Redesigning a minibinder against a Nitrosomonas DUF192 protein

The target was a DUF192 domain-containing protein from Nitrosomonas: MIMKVARYTCLLMLTVACSTGVATDEQTTKCTLHFSTGQILTNVPVAETQMEQERGLSKTHDVSRGMLFIWPQAAMRVFWMRDTWMPLQVGFFDSSGNLFQIEDMEPNTDTLHESKQAANMALELASGQYQAMGFVAGKTVLLRGQCN

The starting design was a 66-residue minibinder: QVLNIPAPDPRRRREQADIAERALRRGKGTFREHFHRQFPIYDLSEEQAEQLFRFLIRVARREAER

Predicted structure:
């Protein structure tokens, strides 16, 4: 049970080499995200599996690309910053792409950050990036993502 | 980091809420152990376990209000 993962949702050109072993530092899915503000975030890594989501951006100082968390169904979500070294904010999006909540999260804290309504996507960014991009809860919409 | 606590299925989420209600009724000092029995991969404090039990109840109640 312990492991797994990795997949082998492989790089585009590599359809066959996939194995079920532990992926080293392979990048898996990354998306370019387009927002109602006109802003575009490129090469955003995606956390789809339970293991990727539980790891998030912990134990790294490089949070410059953020991380998009996705689920097939909207539900209430909980985040924390255990072993997460860089200050982050998380934005929660509903199934129509509306940003409905932004939470400030301090590094190395076990504070539980709950979504206030069901979310099928969440986006972690370095603290300050939501403001710098002009993203506003209640107004900003994630219009589409193009993933490789 | 995400805590993948609510089950993906609504019926299972209702079962989780029932378990959470029973756990809370057992009283202080028991929440960490009972929560860990349900979610072995999370090592939480007593207070965090209480918070997540209450969260599971809120999740199920919100769904019932639809």
């Amino acid at each position: 049970m312990i492991m797994k993962v990795a997949r082998y949702t492989c790089l585009l050109m590599l359809t066959v080499a996939c194995s079920t072993g532990v992926a080293t530092d392979e990048q898996t899915t990354k998306c370019t995200l387009h927002f109602s503000t006109g802003q575009i975030l490129t090469n955003v890594p995606v956390a789809e599996t339970q293991m990727e989501q539980e790891r998030g951006l912990s134990k790294t100082h490089d949070v410059s690309r953020g991380m998009l968390f996705i689920w097939p169904q909207a539900a209430m979500r909980v985040f924390w910053m255990r072993d997460t070294w860089m200050p982050l904010q998380v934005g929660f999006f509903d199934s129509s792409g509306n940003l409905f909540q932004i939470e400030d999260m301090e590094p190395n804290t076990d504070t539980l950050h709950e979504s206030k309504q069901a979310a099928n996507m969440a986006l972690e960014l370095a603290s300050g990036q939501y403001q710098a991009m002009g993203f506003v809860a209640g107004k900003t919409v994630l219009l589409r993502g193009q993933c490789n | 980091q995400v805590l993948n606590i609510p089950a993906p299925d609504p019926r299972r989420r209702r079962e989780q809420a029932d378990i959470a209600e029973r756990a809370l009724r057992r009283g202080k000092g028991t929440f960490r152990e009972h929560f860990h029995r349900q979610f072995p991969i999370y090592d939480l404090s007593e207070e965090q376990a209480e918070q997540l039990f209450r969260f599971l109840i809120r999740v199920a109640r919100r769904e019932a209000e639809r």

The site centered on a target loop running through Met76, Val78, Phe79 and Trp80. The binder laid its N-terminal residues along this loop, pairing backbone to backbone, while its third helix covered the target's Met76, Val78, Leu112 and Glu114. All structures and binding effects described here were computed, and none was measured in a laboratory.

Round 1 tried Leu3Tyr. The binder's Leu3 paired with the backbone of target Val78 and nestled among Val78, Phe79, Trp80 and Leu112. The variant was a poorer predicted binder and was dropped. It had no reliable pose, but a larger ring with a polar tip may have fitted this hydrophobic patch badly.

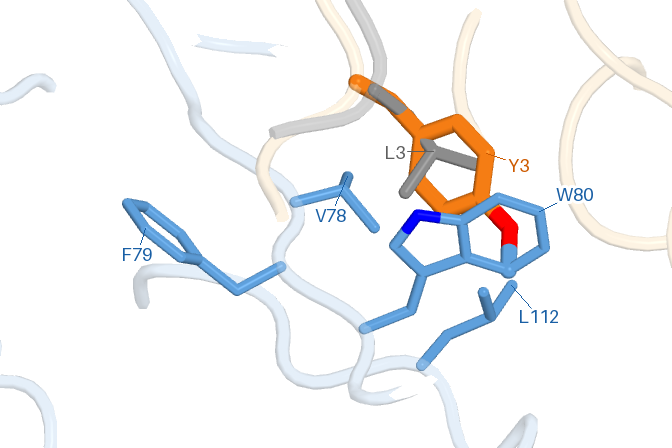
Leu3Tyr, with the old side chain gray, the new one orange, and target Val78, Phe79, Trp80 and Leu112 blue. Only one of the repeated predictions is pictured each time, with dashes for its possible hydrogen bonds; only those that persist from model to model count as bonds in the text.

Round 2 made Gln51Met + Phe55Tyr in the third helix. Gln51 touched target Leu112 and hydrogen-bonded to Glu114, while Phe55 lay against target Met76, Val78 and Glu114. Computed binding went down. The variant could not be placed with confidence, and either a lost hydrogen bond or the added hydroxyl could have been responsible.

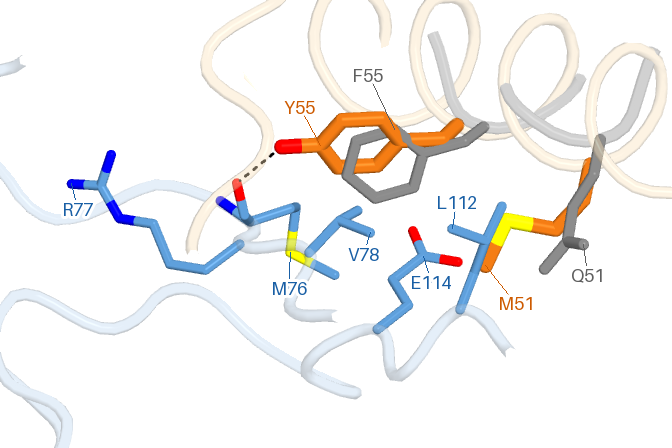
Gln51Met + Phe55Tyr beside target Met76, Arg77, Val78, Leu112 and Glu114.

In round 3, Arg58Pro replaced a third-helix residue that formed a salt bridge with target Glu114. The swap was predicted to destabilize the complex. No dependable pose emerged; proline probably cost the charge pair and disturbed the helix as well.

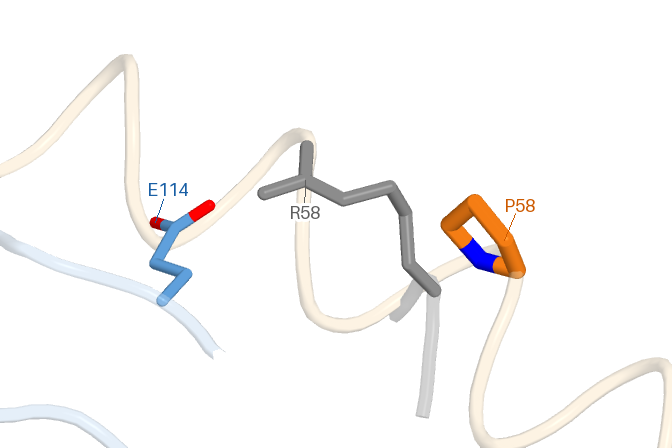
Arg58Pro with target Glu114.

Round 4 tested Phe55Gln, replacing the ring that rested on target Met76, Val78 and Glu114. The predicted effect was negative. The new contacts were uncertain, though a polar amide would be a poor cover for methionine and valine.

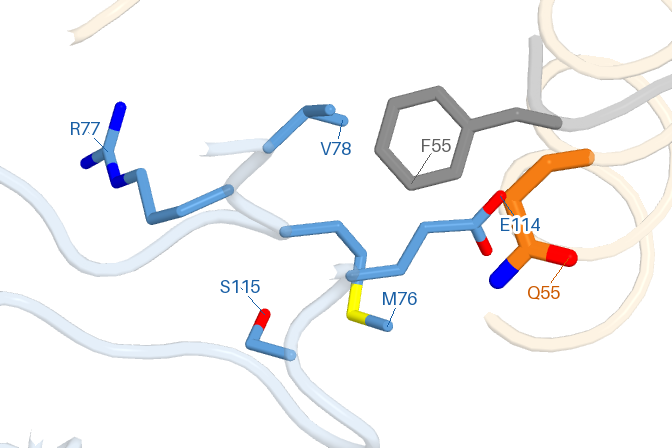
Phe55Gln, overlaid on the earlier design's pose, with target Met76, Arg77, Val78, Glu114 and Ser115.

Round 5 made Val2Ala in the N-terminal segment. Val2 shared a backbone hydrogen bond with target Gln53 and touched Gln53, Phe69, Trp71 and Phe79. Computed binding went up, and this became the best design so far. Alanine kept all those contacts, and the binder's Asn4 gained a hydrogen bond to target Gln50. The smaller side chain may have let the segment settle more comfortably against the aromatic cluster.

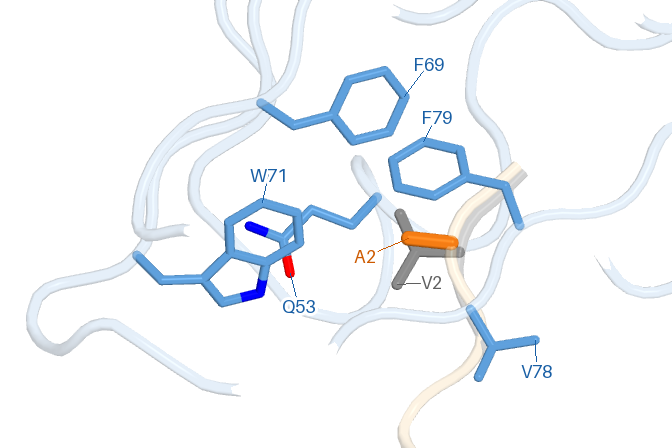
Val2Ala among target Gln53, Phe69, Trp71, Val78 and Phe79.

Round 6 combined Gln1Phe + Phe55Val. Gln1 made hydrogen bonds to target Glu54, Ser58, Trp80, Arg82 and Glu124, and Phe55 still covered target Met76, Val78 and Glu114. The pair was predicted to bind far worse, with no trustworthy pose. Crowding at the terminus and thinner packing under the helix were both plausible, but could not be separated.

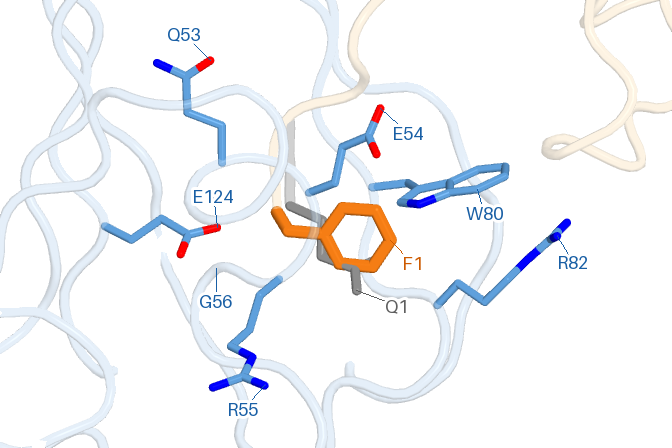
Gln1Phe with target Gln53, Glu54, Trp80, Arg82 and Glu124.

Round 7 brought Asn4Ile + Arg58Lys. Asn4 hydrogen-bonded to target Gln50, and Arg58 paired with target Glu114. The result was a poorer predicted binder. Lysine kept the salt bridge, while isoleucine touched target Gln50 and Glu54 without the hydrogen bond. The binder's Ala2 also lost contact with target Trp71, and its Tyr42 lost a hydrogen bond to target Glu54. This suggested a shifted N-terminal segment, though neither swap was tested alone.

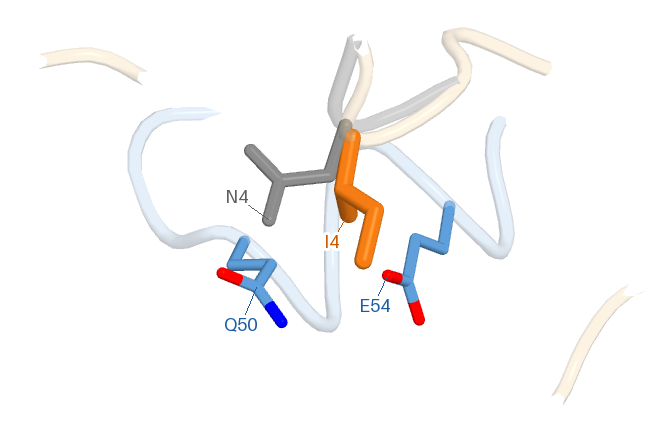
Asn4Ile beside target Gln50 and Glu54.

Round 8 tried Phe55Leu, again at the ring over target Met76, Val78 and Glu114. Computed binding fell. Leucine reached only Glu114, and a new hydrogen bond from the binder's Gln51 to the backbone of target Leu112 did not compensate. Hydrophobicity alone was apparently insufficient without the ring's reach.

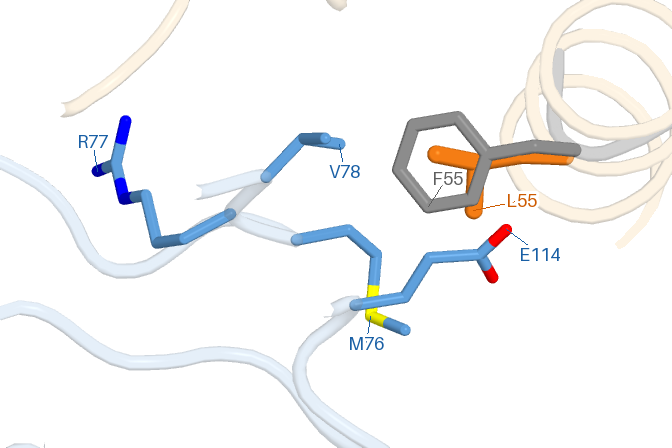
Phe55Leu with target Met76, Arg77, Val78 and Glu114.

In round 9 the swap was Gln48Arg. This third-helix glutamine hydrogen-bonded to the backbone of target Asp110 and leaned on Leu112. The variant was predicted to bind worse. Arginine preserved both interactions, added packing against target Asp110 and hydrogen-bonded to Thr111, so the contacts did not explain the result.

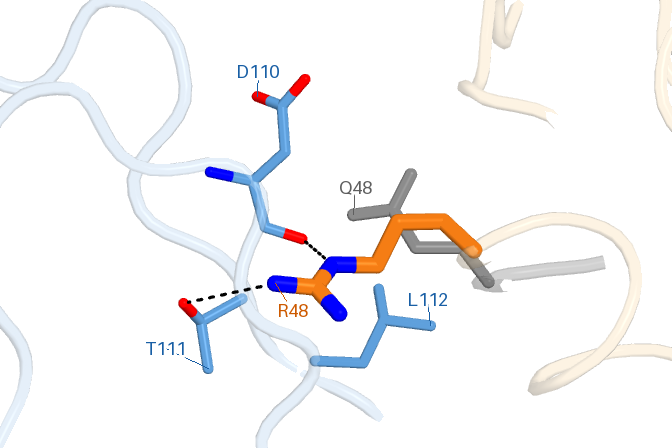
Gln48Arg beside target Asp110, Thr111 and Leu112.

Round 10 paired Ala2Phe + Asn4Tyr. Ala2 sat against target Gln53, Phe69, Trp71 and Phe79, and Asn4 hydrogen-bonded to target Gln50. Together the swaps were predicted to destabilize the complex. Phenylalanine kept alanine's contacts and also reached target Arg77, while tyrosine touched Gln50 without bonding to it. Excess bulk or the missing hydrogen bond could have accounted for this.

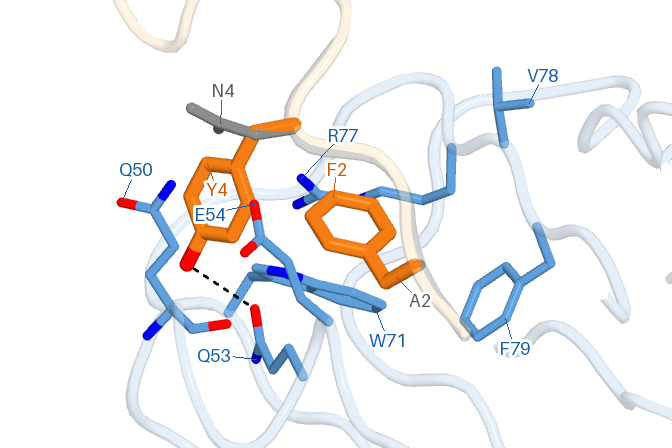
Ala2Phe + Asn4Tyr with target Gln50, Gln53, Trp71, Arg77 and Phe79.

Round 11 made Pro8Glu, at a loop residue that only grazed target Gln73. The predicted effect was positive, and the swap joined Val2Ala in the best design so far. Glutamate formed a salt bridge with target Arg77, probably helping by giving a nearly idle position a complementary charge.

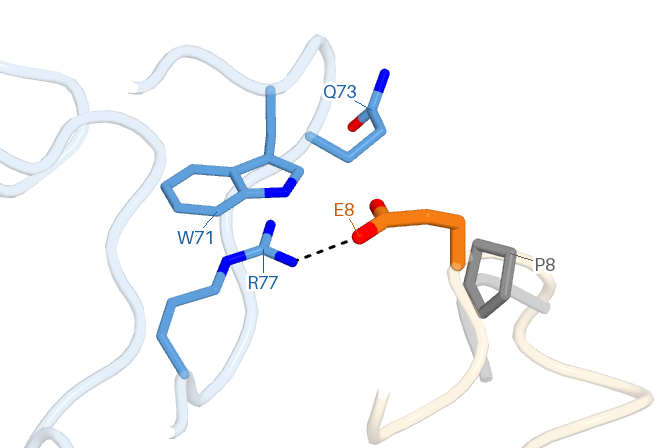
Pro8Glu near target Trp71, Gln73 and Arg77.

Round 12 tested Leu52Lys, where the third helix rested on target Val78 and Leu112. Computed binding went down sharply. There was no reliable pose to inspect, but burying a charge between hydrophobic side chains would be costly.

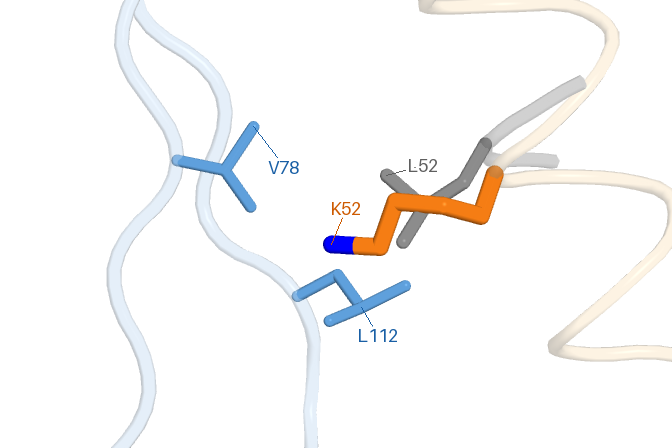
Leu52Lys, overlaid on the earlier design's pose, with target Val78 and Leu112.

Round 13 tried Gln1Met + Leu44Phe. Gln1 hydrogen-bonded to target Glu54, Trp80, Arg82 and Glu124, and Leu44, in a binder loop, touched target Trp80. This was a poorer predicted binder. Methionine kept the backbone bonds to Trp80 and Glu124 and packed against target Glu54, Arg55, Trp80 and Arg82, while phenylalanine stayed on Trp80. A long side chain stripped of its hydrogen bonds may have been a poor trade, or the larger ring may have fitted less well.

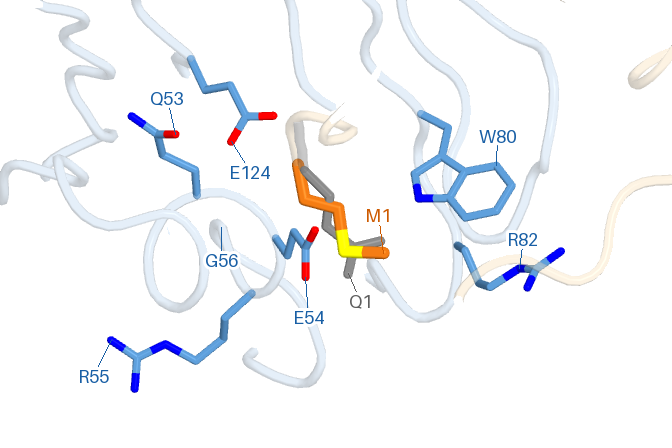
Gln1Met among target Glu54, Arg55, Trp80, Arg82 and Glu124.

In round 14, Gln1Gly removed that same glutamine side chain, which lay against target Glu54, Ser58 and Trp80. The swap was predicted to stabilize the complex and was carried forward. Glycine retained only the backbone bonds to target Trp80 and Glu124. The binder's Ala2 also stopped packing against target Gln53, and its Arg62 lost a hydrogen bond to target Lys116. These losses did not explain the gain; perhaps the terminus seated with less strain when it had no side chain to accommodate.

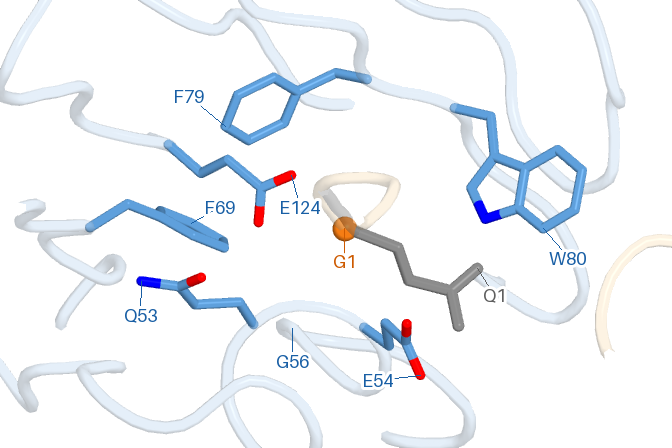
Gln1Gly with target Gln53, Glu54, Phe79, Trp80 and Glu124.

Round 15 combined Ala2Thr + Leu3Arg. Ala2 faced target Phe69, Trp71 and Phe79, and Leu3 lay on target Val78, Phe79 and Trp80. The predicted effect was strongly negative, and the binder's placement became uncertain. Both swaps put polar groups against hydrophobic surfaces, so either could have unseated the segment.

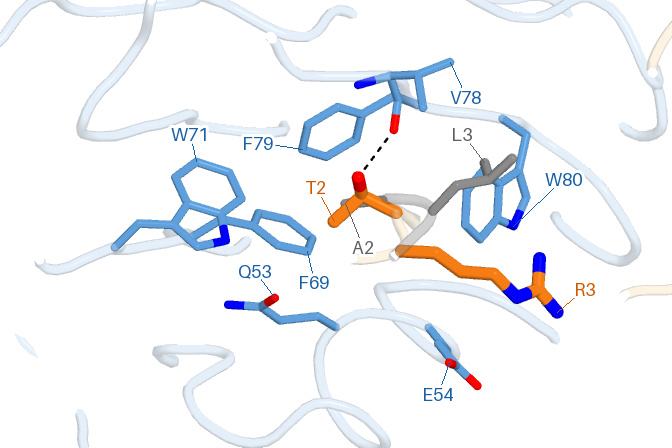
Ala2Thr + Leu3Arg beside target Phe69, Trp71, Val78, Phe79 and Trp80.

Round 16 made Ile41Gln + Arg62Val. Ile41, in a loop, just brushed target Glu54, and Arg62, in the third helix, had only marginal contact with target Met76, Lys116 and Gln117. The variant was predicted to bind better, and both swaps were kept. Glutamine lightly touched target Gln50 and Arg82, and valine made no consistent contact. The interface offered no clear explanation, and neither swap could be credited alone.

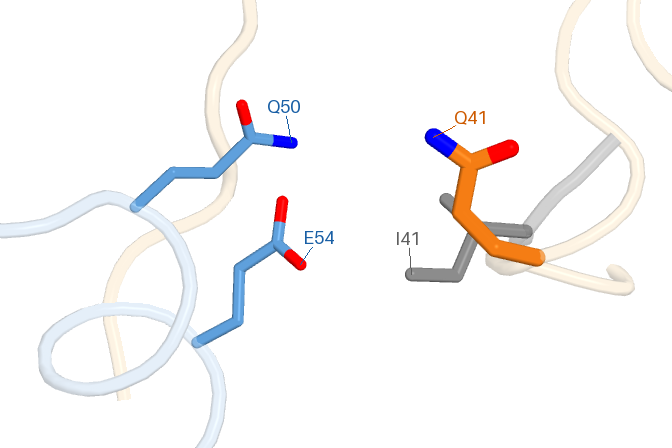
Ile41Gln near target Gln50 and Glu54.

Round 17 tried Gln48Tyr. The glutamine hydrogen-bonded to the backbone of target Asp110 and rested against Asp110 and Leu112. Computed binding dropped steeply. Tyrosine packed against target Asp110, Thr111 and Leu112 and hydrogen-bonded to Thr111, but lost the bond to Asp110. That loss may have contributed, although arginine had kept the bond and still fared worse, so size or shape probably mattered too.

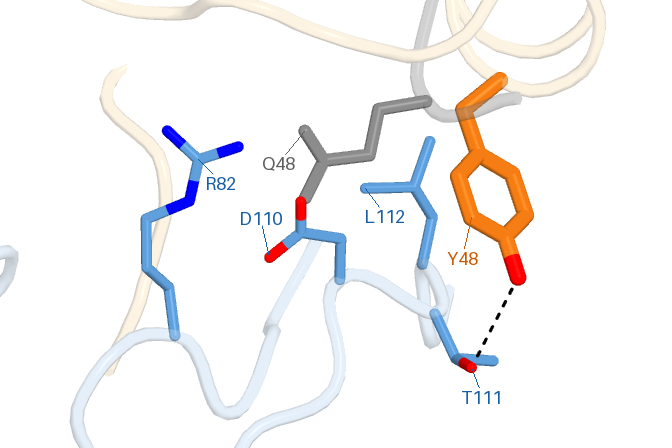
Gln48Tyr with target Arg82, Asp110, Thr111 and Leu112.

The best design overall came from round 16 and carried Gln1Gly + Val2Ala + Pro8Glu + Ile41Gln + Arg62Val. It was a far better predicted binder than the start, with a confidently modelled interface.

Its sequence was: GALNIPAEDPRRRREQADIAERALRRGKGTFREHFHRQFPQYDLSEEQAEQLFRFLIRVARVEAER

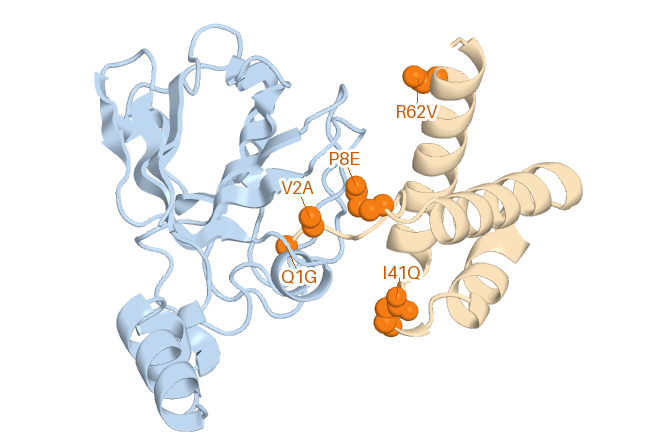
The final complex, with the target pale blue, the binder pale orange, and side chains that differ from the start as orange spheres.

Taken together, the predictions favored a slim N-terminus whose backbone hydrogen-bonded to the target's Gln53, Glu54, Val78, Trp80 and Glu124. On the binder, that meant glycine at position 1, alanine at 2 against the aromatic cluster, and leucine at 3 on the hydrophobic loop. Asparagine at 4 supplied a hydrogen bond to target Gln50, and glutamate at 8 paired with target Arg77. The binder's Tyr42 and Asp43, never varied, added backbone bonds to target Arg82.

Along the third helix, the predictions favored glutamine at 48 for the backbone of target Asp110, leucine over lysine at 52, phenylalanine at 55 across target Met76 and Val78, and a positive charge at 58 for target Glu114. They argued against bulk at the binder's first few positions, charged or polar groups on the hydrophobic patches, proline at 58, and larger residues at 48, even when these made additional contacts.